Designing an antibody Fv against a RelE/ParE family toxin

The target is a type II toxin-antitoxin system RelE/ParE family toxin from Flavobacterium.

Target sequence: MESKIIWSIDALKQLEDIHFFILFESKSISIADKVIDKIFESTAVLKTNPEIYKLDKLKTKNDGTFRTYFVYDFQISYRINTNIIQILRVRHNSRKPKDLK

Starting Fv, numbered sequentially along each chain: VH: EVQLQESGPSLVKPSQTLSLTCSVTGDSVTSDVWSWIRKFPGNKLEYMGYIELDGSTYYHPSLKSRISITRDTSKNQYYLQLNSVTTEDTATYYCASGDFAVWGAGTTVTVSS VL: DIVLTQSPATLSVTPGDSVSLSCRASQSVSANLHWYQQKSHESPRLLIKYIVRLLSGIPSRFSGSGSGTDFTLSINSVETEDFGMYFCQQRYNNQATFGGGTKLEIK

Backbone model:
Amino acid sequence: MESKIIWSIDALKQLEDIHFFILFESKSISIADKVIDKIFESTAVLKTNPEIYKLDKLKTKNDGTFRTYFVYDFQISYRINTNIIQILRVRHNSRKPKDLK
Amino acid sequence: EVQLQESGPSLVKPSQTLSLTCSVTGDSVTSDVWSWIRKFPGNKLEYMGYIELDGSTYYHPSLKSRISITRDTSKNQYYLQLNSVTTEDTATYYCASGDFAVWGAGTTVTVSS
Amino acid sequence: DIVLTQSPATLSVTPGDSVSLSCRASQSVSANLHWYQQKSHESPRLLIKYIVRLLSGIPSRFSGSGSGTDFTLSINSVETEDFGMYFCQQRYNNQATFGGGTKLEIK
């Protein structure tokens, strides 16, 4: 039985920021679009294997449902809820990462 | 605030070249991706192509042999050139930002003898 | 090329009705599916990015759903200002294509 992928509004806003960042740095919308597509496609495995990636050790009070992985230099954080996978954040690995709470 | 305004002829004869100008205000023409889109009679939208920040272009394959998109940084404008037009090129032509959040008002071009 | 098929072509409703507009892609476009509104004599207006992300200033009665190849724009309790054309757009594979549109008109 496959889980449903649900993107939080915050994660989608972060994707837009990533798209703009890559467009500005590469000067190529095709490169920016491909990176965004790769990030979206990376969540497909979570539908059948939600626990494939490690626990998010930076998440305070993690009840075992918060997990994280990387696509290129972008960190994806998600939560497992029964038959739902919530994509919580997509963050570029900057020099000043934000603490997760 | 970014604003876009199309200008050019409203009537072009078959086999001629259609030339349109998009004037950009509130941003530099080198600071974003700038697109051309057209709407045919019957309300069909077609994405034609874009010019990137470094001046590189992309053209929809169906138009690749006839289309050219260029820019002039000193005038802060970018341009559409469509060669060898036919009556099937009759449409309202729009310029737009690369994320399609900002559009020009559109200019209607009729291709007729 | 990816083809987007919108249905119905025309939807006639009374203000206050709730409606759903369909967009089907000929192959998966992942989440790279966006919705636009265009009223008579106006330019297209971006409503929703990435299937579900409602842009700032767009009324909350608009929402999007779907995945892969099947997408829906929903309007809960249509208002008179909502009548016009609605287009879906995909940007997967470095090409942008628009659907054929759905006309939302007053019954």

All structures and outcomes here are predicted by computation, and none has been measured.

Step 1 makes the change VH S31N in CDR-H1, where Ser31 has no lasting contact with the target. Compared with the starting baseline, the variant shows a predicted loss of affinity. It cannot be placed reliably on the target, and the contacts do not explain why. Ser31 stays.

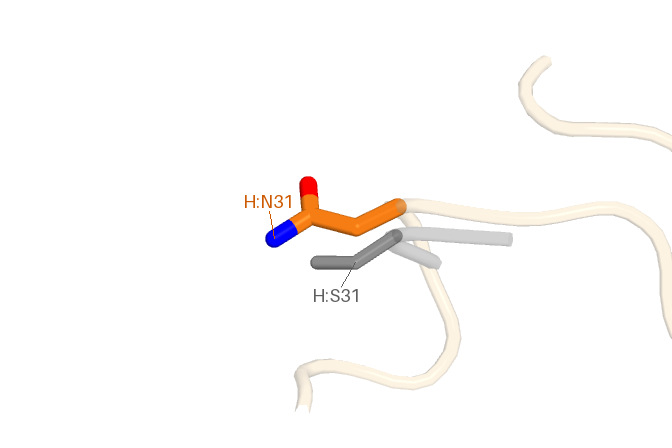
VH S31N, with no target residue near enough to draw; close-ups show the old side chain in gray, the new in orange and target residues in blue. The close-ups each come from a single predicted structure, whose polar contacts are dashed; a bond that most other predictions lack is treated as absent in the text.

Step 2 combines VH D54Y with VL S30V and N94W. VH Asp54 in CDR-H2 rests against target Lys27, VL Ser30 in CDR-L1 grazes target Phe40 and Glu41, and VL Asn94 in CDR-L3 meets target Ser30. The predicted result is a setback. No trustworthy binding geometry emerges. Each replacement is bulkier, so crowding is possible, but none can be singled out and none is kept.

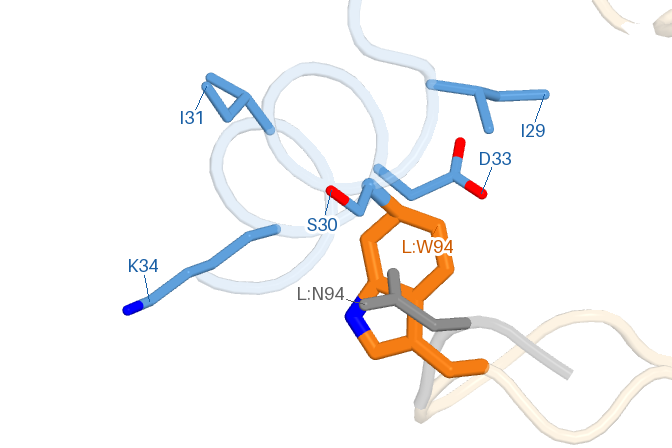
VL N94W near target Ile29, Ser30, Asp33 and Lys34.

Step 3 tries VH E52D in CDR-H2, where Glu52 lies against target Ser28. This binder is a stronger predicted hit than the baseline. Asp52 keeps that contact, adds target Ile29 and hydrogen-bonds to its backbone, while VL Arg91 also reaches Ile29. The shorter side chain probably sets its carboxylate at a better distance from the backbone NH. E52D enters the baseline.

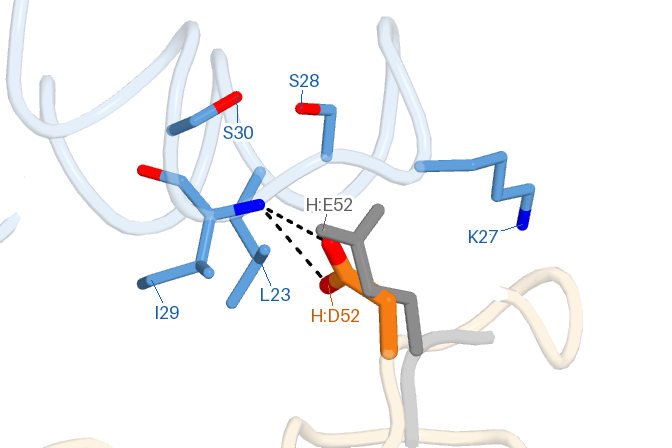
VH E52D beside target Lys27, Ser28 and Ile29.

Step 4 tests VL S30T, with Ser30 now leaning on target Phe40. With threonine installed, the Fv is expected to be a roughly equivalent binder. Thr30 touches the same ring, so its extra methyl group seems to add little here. The baseline keeps serine.

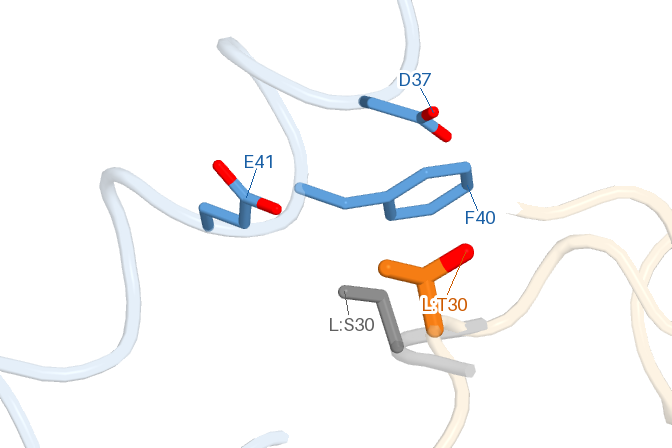
VL S30T near target Asp37, Phe40 and Glu41.

Step 5 introduces VH G98L in CDR-H3, where Gly98 makes no consistent target contact. Relative to the baseline, modelled affinity falls. The position of the Fv becomes uncertain. This short loop may need glycine's flexibility or lack room for leucine, and Gly98 is retained.

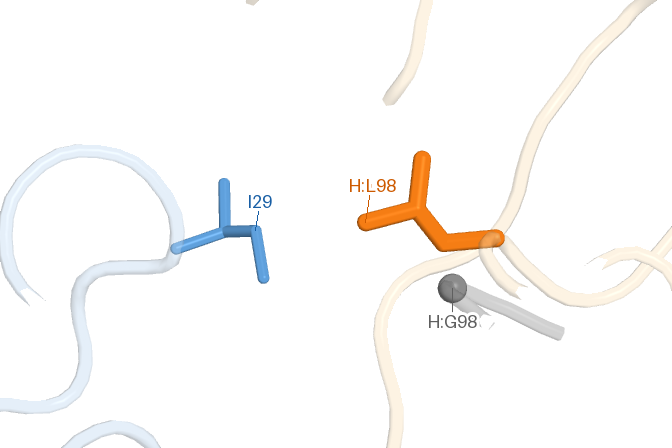
VH G98L near target Ile29.

Step 6 pairs VH D99Y with VL R53M. Asp99 in CDR-H3 does not regularly reach the target, while Arg53 in CDR-L2 touches target Leu12 and forms a salt bridge with Glu16. In summary, the pair is a predicted improvement. Tyr99 settles against target Phe20 and Leu23, and Met53 against target Leu15 and Phe40. VL Ser30 gains a hydrogen bond to target Glu41 as VL Tyr92 loses its own, and VL Tyr50 leaves target Glu16 and bonds to Asp33. Covering hydrophobic helix surface plausibly outweighs the lost salt bridge, though the credit cannot be divided. Both changes go forward.

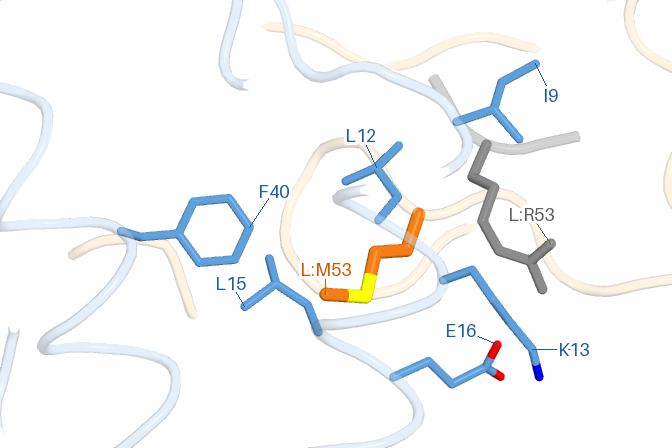
VL R53M among target Leu12, Leu15, Glu16 and Phe40.

Step 7 returns to VL S30T, now that Ser30 touches and hydrogen-bonds to target Glu41. This variant is a weaker predicted hit than the baseline. Thr30 still touches Glu41 but bonds to target Asp37 instead. Branching may redirect the hydroxyl, which would matter more than it did in step 4, when serine had no such bond. Serine stays.

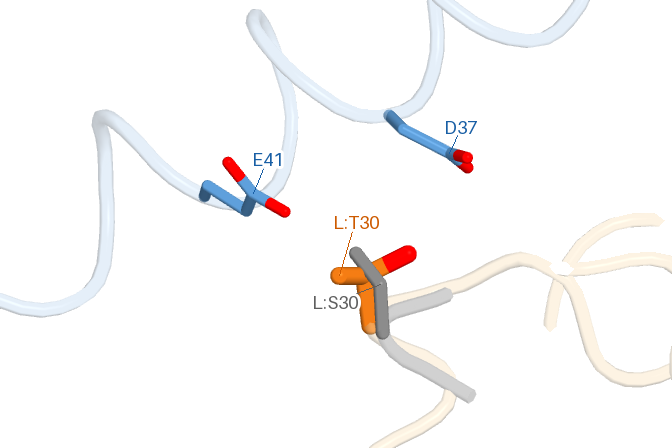
VL S30T with target Asp37 and Glu41.

Step 8 makes VL V29R in CDR-L1, where Val29 has no persistent target contact. With arginine in place, the Fv is predicted to be a superior binder. Arg29 does not engage the target either. However, VH Tyr99 gains a hydrogen bond to target His19, and VL Ser30 and Asn32 meet target Phe40. Lost are the contacts of VL Ser30 with target Glu41 and the bond from VL Tyr50 to target Asp33. The effect is presumably indirect, perhaps through loop shape. V29R joins the baseline.

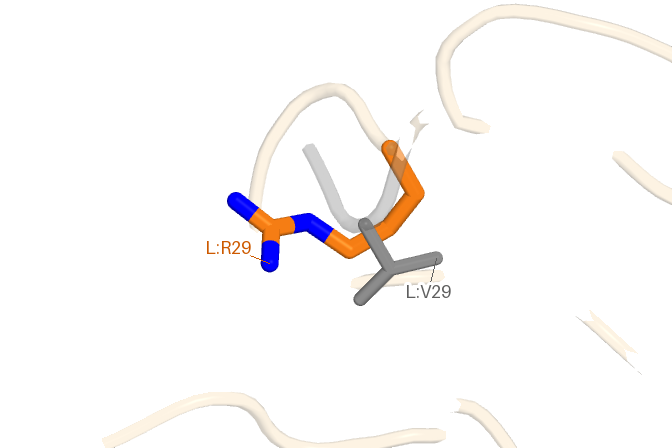
VL V29R, with the old binder overlaid on the new pose and no target residue close enough to draw.

Step 9 tries VL S30I, with Ser30 again resting on target Phe40. Against the baseline, the variant shows a large predicted loss of affinity. Ile30 still touches Phe40, and VL Asn94 gains a hydrogen bond to target Ser30. However, VL Asn32 leaves Phe40, and the backbone of VL Asn93 loses its bond to target Asp37. A larger branched side chain probably displaces its neighbors, even with a hydrophobic partner at hand. The change is dropped.

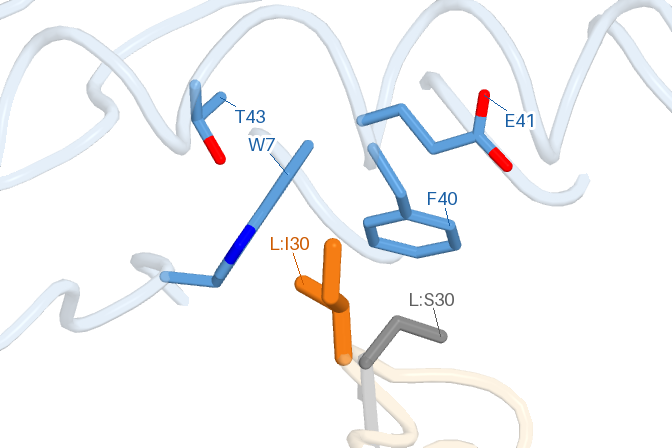
VL S30I near target Trp7, Phe40, Glu41 and Thr43.

Step 10 combines VH D52W with VL S30W and Y50L. VH Asp52 touches target Ser28 and bonds to the Ile29 backbone, VL Ser30 meets target Phe40, and VL Tyr50 in CDR-L2 spans target Leu12, Glu16 and Phe40. The computed outcome is a major setback. No dependable complex is obtained. The tryptophans may be too large, or leucine too short to replace the ring, but the causes cannot be separated. The baseline stands.

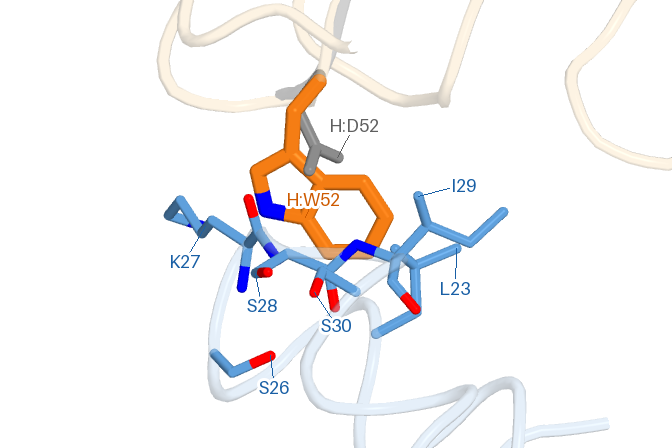
VH D52W overlaid on the earlier design's pose, near target Leu23, Lys27, Ser28 and Ile29.

Step 11 makes VH D32V, V33W and D54E. In CDR-H1, Asp32 has no regular target contact and Val33 sits against target Leu23 and Ile29, while Asp54 only brushes target Lys27. This binder is a much weaker predicted hit. Trp33 adds target His19, Glu54 lies against Lys27, and Val32 remains out of contact. The Fv shifts, and despite some new VL contacts, VH Asp52 loses target Ser28 and its bond to the Ile29 backbone. The bulky tryptophan may force this movement, although it is not tested alone. All three changes are discarded.

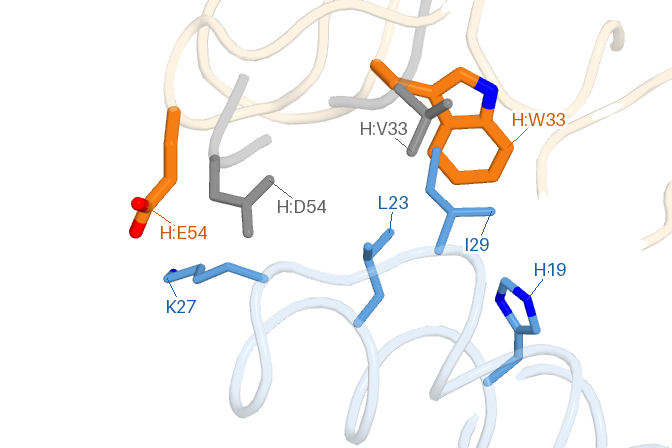
VH V33W and D54E with target His19, Leu23, Lys27 and Ile29.

Step 12 pairs VL Y92T and N93S in CDR-L3. Tyr92 lies along target Asp37 and Glu41 and is again hydrogen-bonded to Glu41, while the Asn93 backbone bonds to Asp37. With both installed, the Fv is expected to be a far inferior binder. Ser93 still bonds to Asp37, but Thr92 scarcely reaches it and misses Glu41. Losing tyrosine's reach is a plausible cause, though Ser93 may contribute. Neither change is kept.

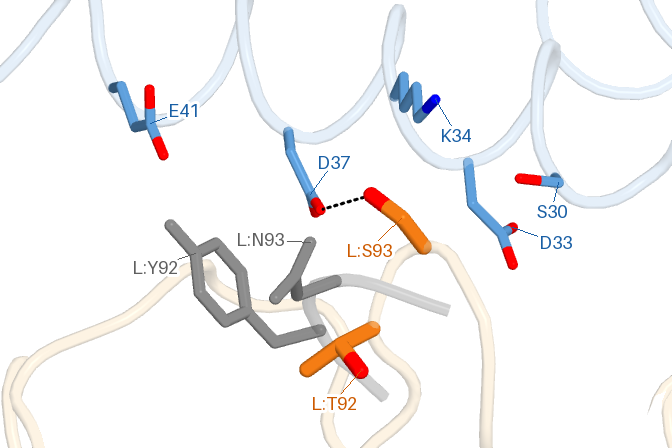
VL Y92T and N93S near target Asp33, Asp37 and Glu41.

Step 13 combines VH D52M and D54Y with VL V52Y. VH Asp52 holds target Ser28 and the Ile29 backbone, VH Asp54 skims target Lys27, and VL Val52 in CDR-L2 touches target Ile9. Compared with the baseline, predicted affinity rises. In a shifted pose, VH Met52 meets target Leu23 and Lys27, and VH Tyr54 meets Phe24 and Lys27. VL Tyr52 reaches target Ile5, Trp7 and Phe40 and hydrogen-bonds to Trp7. VL Ser30 leaves Phe40 and bonds to target Glu41, the VL Ala31 backbone bonds to target Asp37, and VH Tyr99 leaves Leu23. Broader hydrophobic coverage probably repays giving up Asp52. D54Y also appeared in the setback of step 2, so its own value is unresolved. All three changes enter the baseline.

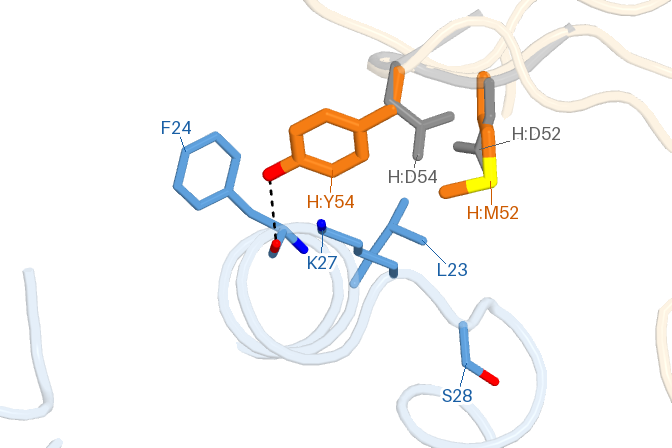
VH D52M and D54Y with target Leu23, Phe24, Lys27 and Ser28, the old binder overlaid on the new pose.

Step 14 makes VL A31K, R91L and N94L. Ala31 touches target Phe40 and bonds to Asp37 through its backbone, Arg91 contacts target Ile29 and forms a salt bridge with Asp33, and Asn94 grazes target Ile29 and Ser30. The prediction is a severe setback. The Fv has no credible placement. Leucine cannot supply the salt bridge and lysine may crowd Phe40, so either could be responsible. The baseline is unchanged.

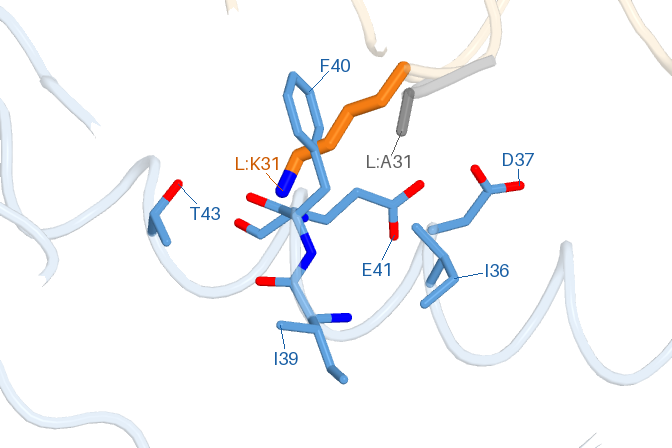
VL A31K overlaid on the earlier design's pose, near target Ile36, Asp37, Phe40 and Glu41.

Step 15 pairs VH L53F with VL Y50P. Leu53 in CDR-H2 nestles against target Phe20, Leu23 and Phe24. Tyr50 covers target Leu12, Leu15, Glu16, Ile36 and Phe40 and hydrogen-bonds to Glu16. This variant is a far weaker predicted hit. Phe53 keeps leucine's partners, but Pro50 has no stable contact. VL Ala31 loses its bond to target Asp37, and VL Tyr52 leaves target Ile5. Removing the tyrosine looks the likelier cause, though it is not isolated. Both changes are set aside.

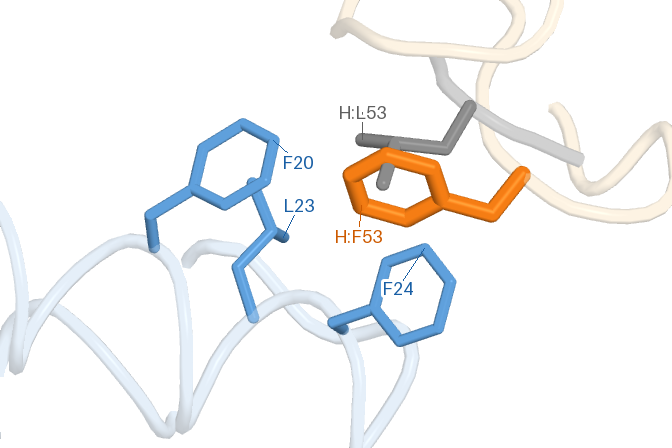
VH L53F against target Phe20, Leu23 and Phe24.

Step 16 tries VL Y50R and N94Q. Tyr50 makes the broad contacts just described, and Asn94 lightly touches target Ile29 and Ser30. With these installed, the Fv is predicted to be a much poorer binder. Arg50 forms a salt bridge with target Glu16 and retains Ile36 but abandons Leu12, Leu15 and Phe40, while Gln94 meets target Ser30. VH Met52 also leaves target Leu23, and VL Ser30 loses its bond to target Glu41. A charge pair seems a poor substitute for aromatic coverage, although Gln94 may share the cost. Neither change is adopted.

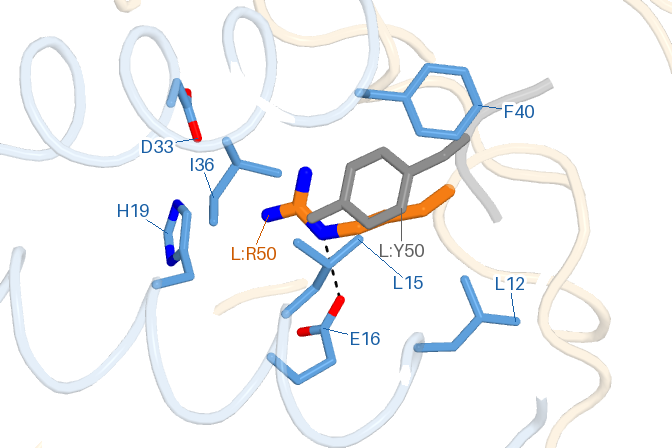
VL Y50R among target Leu12, Leu15, Glu16, Ile36 and Phe40.

The best design is the baseline from step 13, which differs from the start by VH E52M, D54Y and D99Y and VL V29R, V52Y and R53M. It is predicted to bind far better than the starting Fv, with a confidently modelled interface.

Final sequence: VH: EVQLQESGPSLVKPSQTLSLTCSVTGDSVTSDVWSWIRKFPGNKLEYMGYIMLYGSTYYHPSLKSRISITRDTSKNQYYLQLNSVTTEDTATYYCASGYFAVWGAGTTVTVSS VL: DIVLTQSPATLSVTPGDSVSLSCRASQSRSANLHWYQQKSHESPRLLIKYIYMLLSGIPSRFSGSGSGTDFTLSINSVETEDFGMYFCQQRYNNQATFGGGTKLEIK

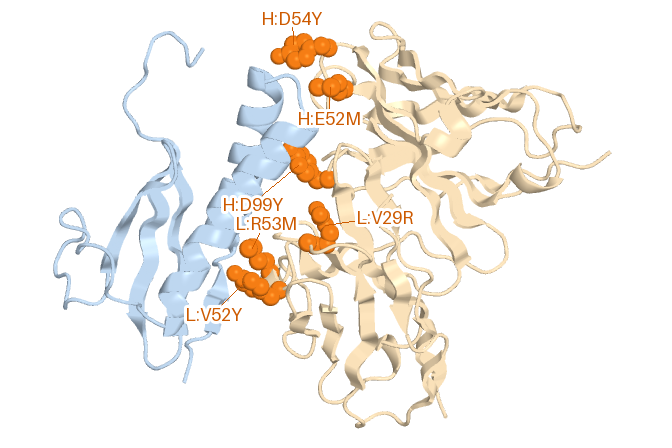
The final complex, with the target in pale blue, the binder in pale orange and side chains that differ from the start as orange spheres.

For this target, the predictions favor aromatic and flexible hydrophobic side chains over its nonpolar surface. VL Tyr50, Ile51, Tyr52 and Met53 gather around target Phe40, together reaching Trp7, Leu12, Leu15 and Ile36. VH Met52, Leu53 and Tyr54 cover target Phe20, Leu23, Phe24 and Lys27, while VH Tyr50 meets target Ile29 and VH Tyr99 bonds to target His19. Much of this evidence comes from grouped changes.

The predictions also favor polar partners for the target's acids: VL Lys49 for Glu16, VL Arg91 for Asp33, the VL Ala31 backbone for Asp37 and a small serine at VL 30 for Glu41. Arginine at VL 29 appears to help indirectly. They disfavor bulk at VL 30 or VH 98 and asparagine at VH 31. Combinations that remove VL Tyr50, Arg91 or Tyr92, or place tryptophan at VH 33 or 52, also fare badly and are best avoided.